# Comparing minibinder variants against a PTS EIIB domain

The target is a bacterial PTS EIIB type-2 domain-containing protein. Its site combines a glycine-containing loop, a helix bearing methionines and an isoleucine, and a neighboring loop with accessible backbone.

Target sequence: MKILAVCGFGVGSSMILKMSIEKVLKEMNISAEVNNTDINDARGADCDVILTSAELHRELEGTCNVPVYPVKKYMDLVEVREVLEKFLSER

Starting binder, 82 residues: SARQRALNILRRALRRGYIGPEDLRHYSLVVNFVENPGDMRDLLGDLEDIMEAAPRLTPKQVNRAIGEAMFRALAKVYARAQ

Backbone model:
Amino acid sequence: MKILAVCGFGVGSSMILKMSIEKVLKEMNISAEVNNTDINDARGADCDVILTSAELHRELEGTCNVPVYPVKKYMDLVEVREVLEKFLSER
Amino acid sequence: SARQRALNILRRALRRGYIGPEDLRHYSLVVNFVENPGDMRDLLGDLEDIMEAAPRLTPKQVNRAIGEAMFRALAKVYARAQ
């Protein structure tokens, strides 16, 4: 399973989201590959799911072949866990 | 305060085009999440060093460096919580 964290400019804030995803996956005892990138590179990335901001979710949905989920607070481990659980239940 | 100075640096980074409004929101949440005074001083110092170097970097390189500093600060917060 390949998870992609996306931010709008450079790769700065997506690092925060990647960290949160990795921490939640460890707590869930789930093995997955987690990468981060910006929106310009997101469409060409090899992944199973994209997690991104609410702002970028609106921009990306309908333009990608993979599910795209919004996260309001990248550092909020409870929210990130809920989003990952939703993806896992819907795959 | 060190927190206010860090937030001011982030606003300056936005004004200079190094980060976007979304980045300002996420980075500000991290700055406000750091409660240990030593950790706050470390984050502030990292941000000051980044902005001093910024004229010699691309905007994306500056944003990446800021993100790395935020990552390190959050790692310390989570380590203290364990």

All structures and changes in binding described here come from computation, not experiment. Each variant mutates the incumbent, the best binder so far. Residues belong to the binder unless marked as the target's.

## Y to F at position 18, F to V at position 71

Q: How does trimming these aromatics compare with the start?

A: The variant is predicted to bind more tightly and becomes the incumbent. In helix 4, F71 meets only target M19, whereas V71 also reaches target M15 and I16. Either ring at loop position 18 just grazes target F9. Valine may fit better, though neither mutation is isolated.

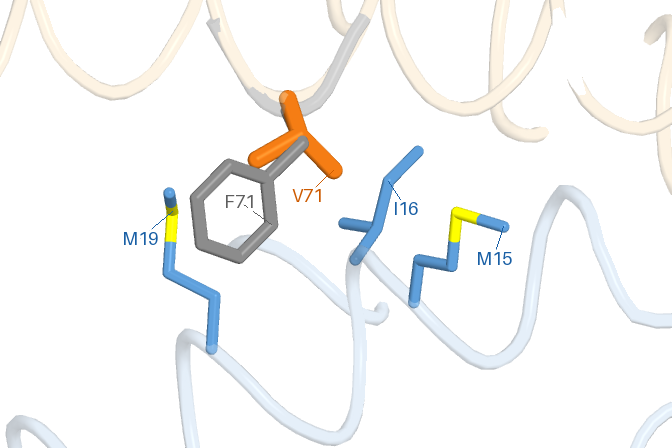
F to V at position 71, old side chain gray and new orange, with target M15, I16 and M19 in blue. Throughout, dashed lines are the polar contacts of just the one model drawn; the text follows the consensus of the predictions, so the two can differ.

## D to R at position 23, N to G at position 63

Q: What follows from reversing a charge and removing an amide?

A: The pair comes out far behind, with no reliable pose. In the incumbent, D23 in helix 2 hydrogen-bonds to target S13, and N63 in helix 4 to the backbone of target G12. Either loss could matter.

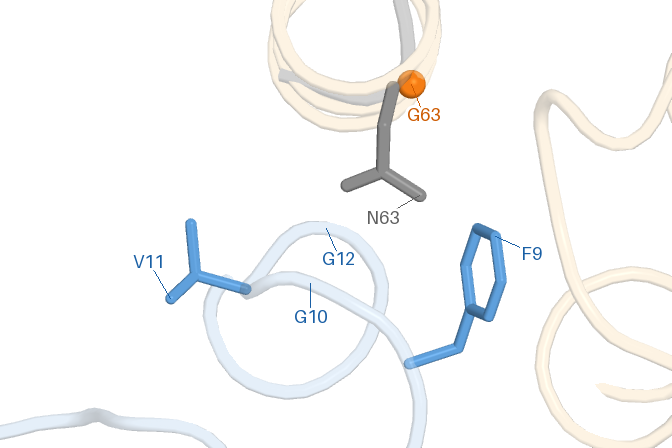
N to G at position 63, overlaid on the earlier pose beside target F9 through G12.

## H to Y at position 26

Q: How does a larger ring fare in helix 2?

A: It is inferior by the score. H26 rests against target Y74, and tyrosine adds target S13 and S53. However, R25 and N63 lose hydrogen bonds to the target backbone, suggesting that the bulk disturbs the fit.

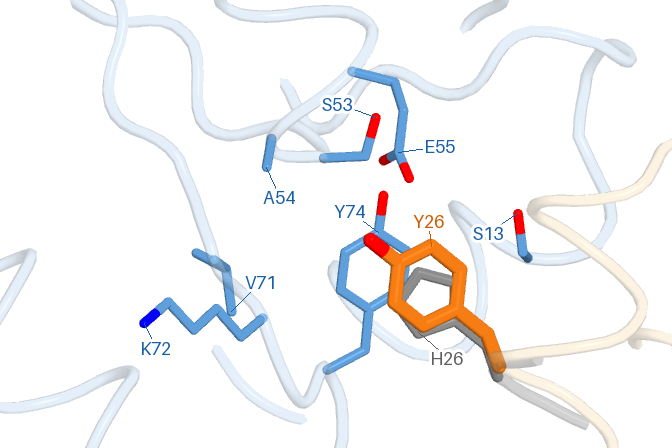
H to Y at position 26, near target S13, S53 and Y74.

## F to I at position 18, N to Y at position 63

Q: What happens with one ring removed and another added?

A: Predicted binding is weaker. I18 loses a marginal contact with target F9. Y63 lies against target F9 and G12 but lacks asparagine's backbone hydrogen bond, a plausible cost.

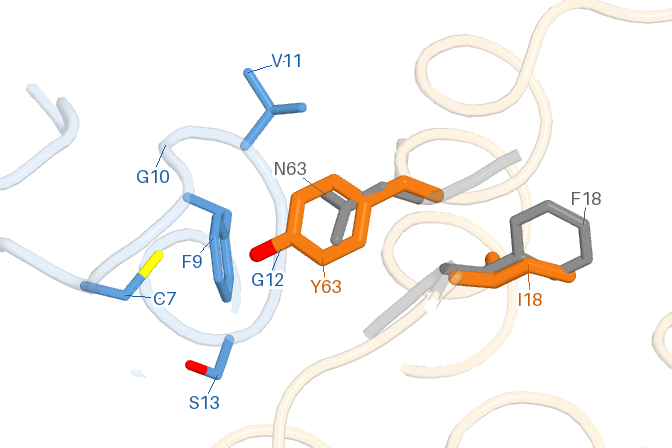
N to Y at position 63 and F to I at position 18, with target F9 and G12.

## G to S at position 20

Q: Does a small side chain matter in this loop?

A: The prediction is essentially level, so the incumbent stays. Both residues only brush target F9, and a new hydrogen bond from D23 to the backbone of target S13 brings no evident benefit.

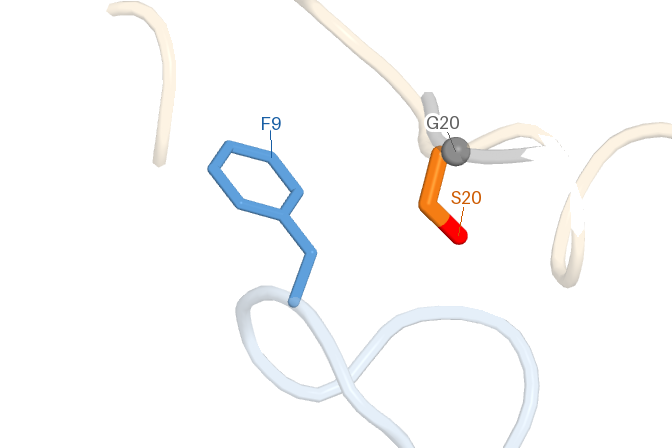
G to S at position 20, beside target F9.

## H to Q at position 26

Q: How does a flexible amide compare with the ring?

A: It is predicted to bind far more tightly and is carried forward. Q26 keeps the contact with target Y74, adds target S13, and hydrogen-bonds to the backbone of target K72 and Y74. An amide can both donate and accept, which probably suits this backbone and outweighs the bonds that E22 and R25 lose.

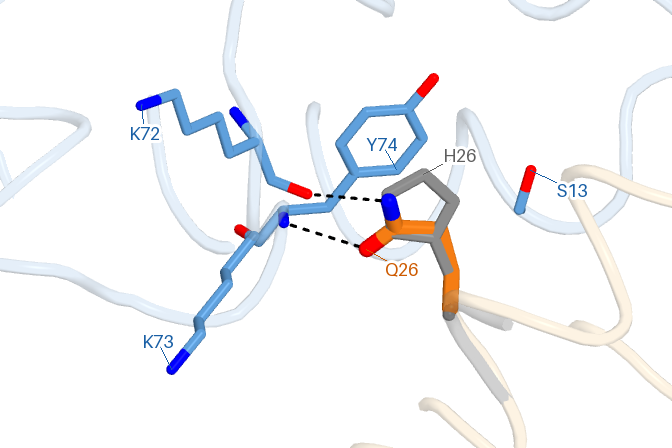
H to Q at position 26, with target S13, K72 and Y74.

## Y to F at position 27, Y to R at position 78

Q: What does replacing these tyrosines do?

A: The variant is far inferior by the score and cannot be placed reliably. In the incumbent, Y27 covers target G12, S13 and I16, while Y78 covers target M19, K23 and L77; both bond to target backbone. Arginine near target K23 may be unfavorable, but the mutations are not separated.

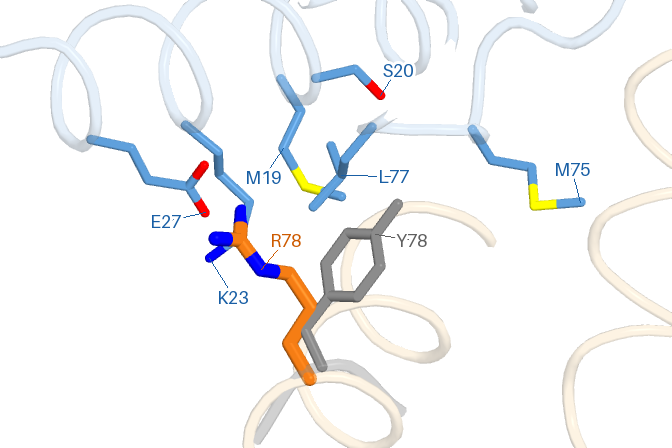
Y to R at position 78, overlaid on the earlier pose near target M19, K23 and L77.

## E to L at position 68, L to R at position 74

Q: How does rearranging charge along helix 4 play out?

A: Modelled binding is much weaker. L68 largely loses glutamate's contact with target M15. R74 gains a hydrogen bond to target S20 but puts charge against target M19 and M75, a nonpolar patch that probably prefers leucine.

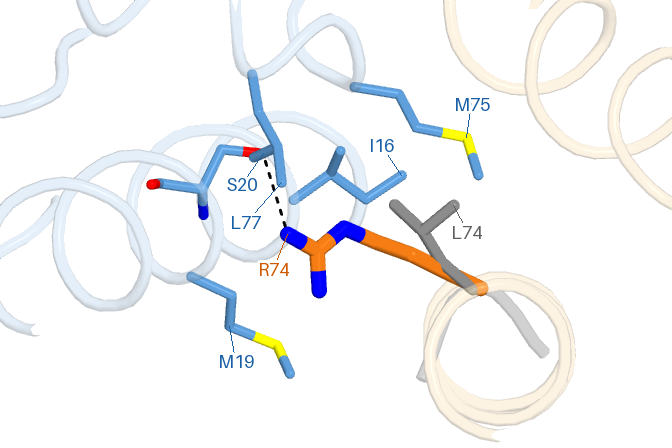
L to R at position 74, among target M19, S20 and M75.

## I to V at position 19, Q to E at position 26

Q: Where does a shorter loop side chain plus a new acid rank?

A: It falls far behind in the prediction, leaving the pose uncertain. I19 only skims target F9, so disruption of Q26's bonds to the target backbone is the likelier cause.

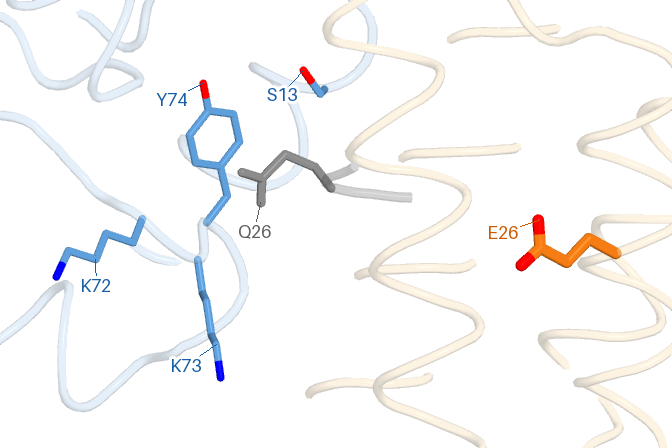
Q to E at position 26, overlaid on the earlier pose by target K72 and Y74.

## G to I at position 17, N to L at position 63

Q: What do these hydrophobic replacements contribute?

A: Together they are predicted to bind more weakly. G17 grazes target F9, while I17 finds no lasting partner. L63 touches target F9, V11 and G12, but that packing apparently cannot replace asparagine's backbone hydrogen bonds.

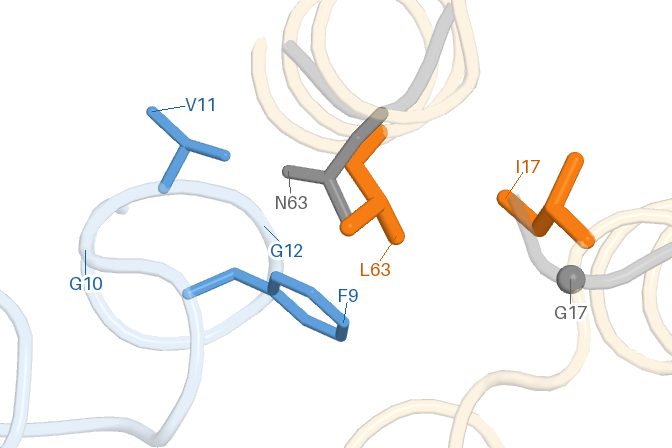
N to L at position 63 and G to I at position 17, with target F9 through G12.

## N to D at position 63

Q: How does an acid of similar shape compare?

A: It roughly ties by the score, and N63 stays. Both residues hydrogen-bond to the backbone of target V11 and G12, suggesting that what matters is an oxygen placed to accept from backbone NH groups.

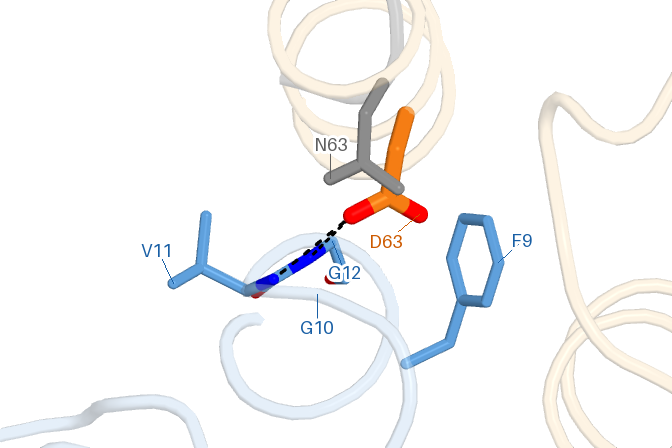
N to D at position 63, beside target V11 and G12.

## E to L at position 22, D to P at position 23

Q: What happens without these helix 2 acids?

A: The variant comes out far behind, with no dependable structure for the complex. In the incumbent, E22 touches target S53, and D23 bonds to the side chain and backbone of target S13. Proline cannot reproduce those bonds and may distort the helix.

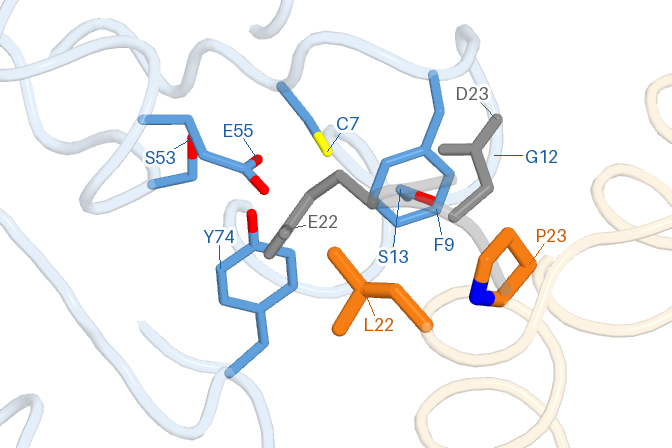
D to P at position 23 and E to L at position 22, near target S13 and S53.

## D to L at position 23, N to I at position 63

Q: How do nonpolar residues of comparable size fare?

A: Predicted binding is far weaker, and the placement is unresolved. Neither new side chain can hydrogen-bond, so the binder probably loses its polar anchors on target V11, G12 and S13.

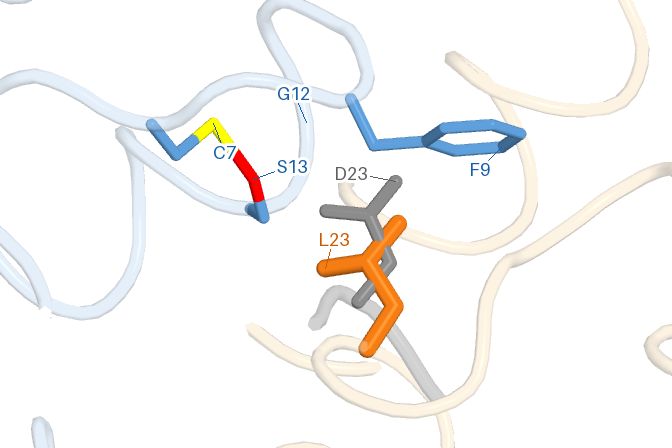
D to L at position 23, near target G12 and S13.

## Q to E at position 26

Q: What does this mutation do alone?

A: It is far inferior by the score. The pose shifts, and E26 retains target S13 but loses the backbone bonds to target K72 and Y74. Glutamate lacks the amide's donor and may repel backbone carbonyls, which could also explain the earlier pair containing it.

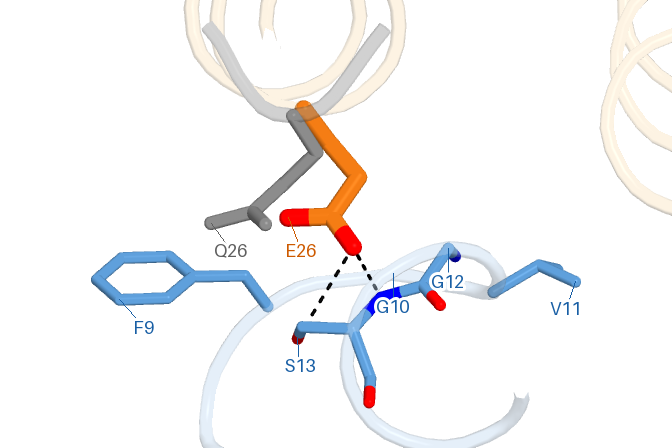
Q to E at position 26, with the old binder overlaid on the new pose near target F9 through S13.

## Y to F at position 27, F to A at position 33

Q: What results when helix 2 sheds a hydroxyl and a ring?

A: The variant comes out ahead in the prediction and becomes the incumbent. F27 still covers target G12, S13 and I16 without tyrosine's hydrogen bond, and A33 still meets target M75. The contacts do not explain the gain. Tolerance of F27 here points toward R78 as the earlier liability.

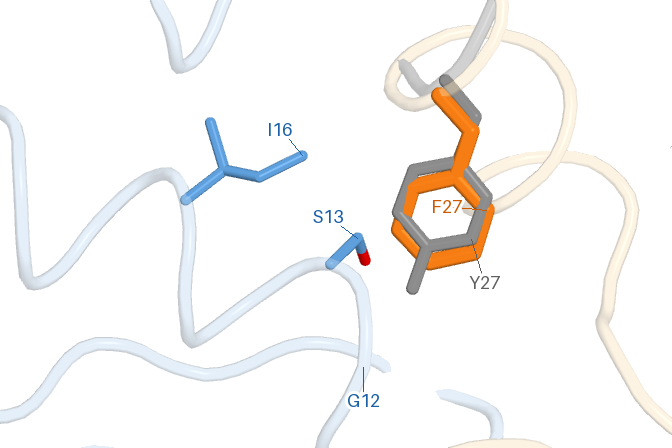
Y to F at position 27, against target G12, S13 and I16.

## R to T at position 64, Y to L at position 78

Q: How do smaller side chains on helix 4 compare?

A: Predicted binding hardly changes, and the incumbent remains. T64 keeps target M15 but loses V11, while L78 keeps only target K23. The lost contacts, including tyrosine's hydrogen bonds, appear dispensable.

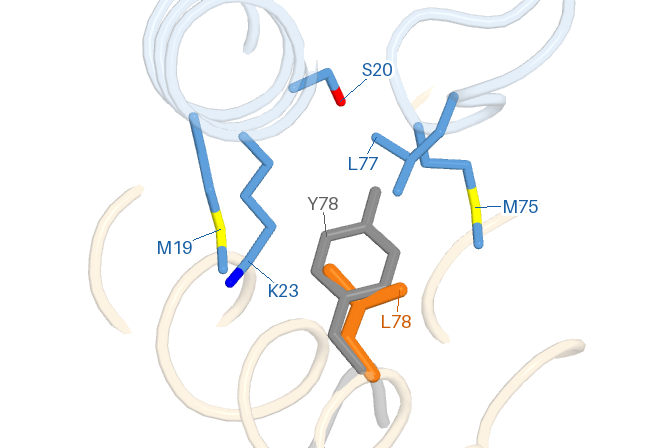
Y to L at position 78, near target M19, K23 and L77.

## A to S at position 33, E to D at position 68

Q: Do these conservative mutations shift the ranking?

A: The variant is about even by the score and is not kept. S33 and D68 preserve contact with target M75 and M15 respectively, although R64 and L74 lose some packing.

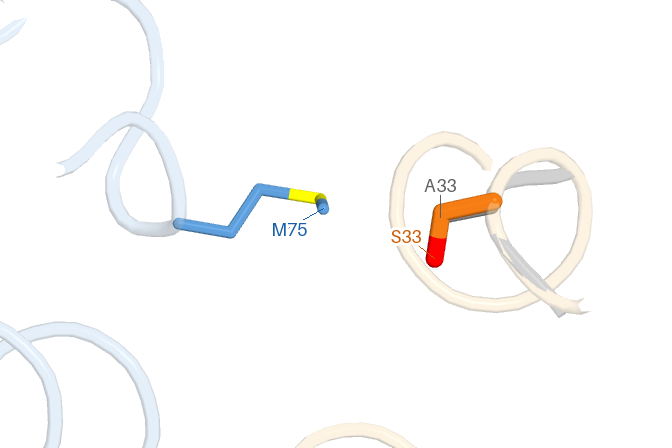
A to S at position 33, beside target M75.

## Y to F at position 78

Q: What is this hydroxyl worth?

A: Expected binding is about the same, so Y78 stays. Phenylalanine still lies against target M19, K23 and L77. The lost hydrogen bonds to target S20 and the M75 backbone seem to add little.

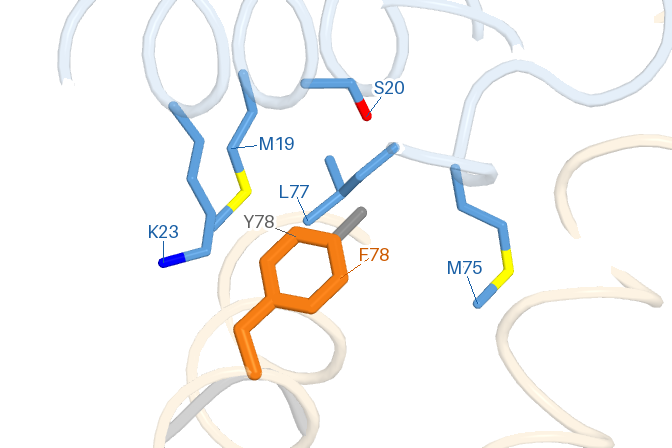
Y to F at position 78, with target M19, S20, K23, M75 and L77.

## F to L at position 18, E to A at position 68

Q: Where does trimming these side chains leave the design?

A: It finishes level in the prediction, and the incumbent stands. L18 grazes target F9 as phenylalanine does. A68 nearly loses target M15 while V71 regains target I16, so the effects may be small or offsetting.

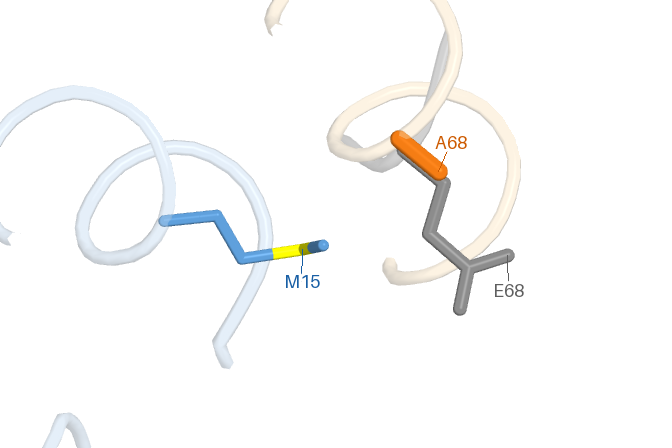
E to A at position 68, beside target M15.

## What this target wants from a binder

The best design is far superior to the start by the score, with a confidently predicted interface. It carries Y to F at positions 18 and 27, H to Q at position 26, F to A at position 33 and F to V at position 71.

Final sequence: SARQRALNILRRALRRGFIGPEDLRQFSLVVNAVENPGDMRDLLGDLEDIMEAAPRLTPKQVNRAIGEAMVRALAKVYARAQ

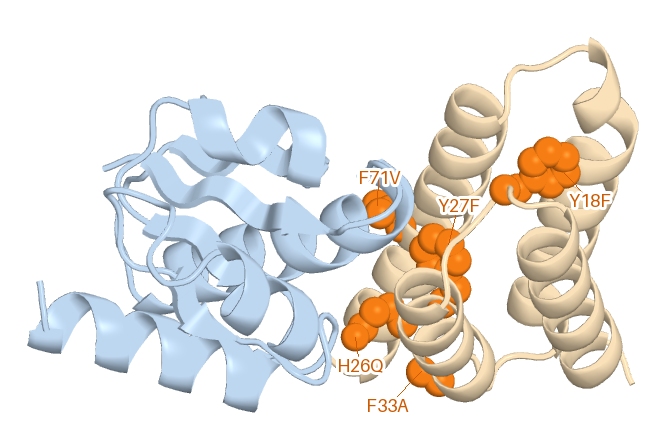
The final complex, target pale blue and binder pale orange, with side chains that differ from the start as orange spheres.

The predictions favor polar side chains matched to the target's backbone: glutamine at 26 for target K72 and Y74, and asparagine or aspartate at 63 for target V11 and G12. Aspartate at 23, facing target S13, also looks important, though it is only mutated in pairs.

Around these anchors, they favor nonpolar packing by F27, V30, M70, V71 and L74 across target M15, I16, M19 and M75. Positions 18, 20, 33, 64 and 68 allow some variation, and 78 accepts phenylalanine or leucine.

The predictions argue against glutamate or tyrosine at 26. Less directly, paired mutations warn against losing hydrogen-bond acceptors at 23 and 63 or placing arginine at 74 or 78.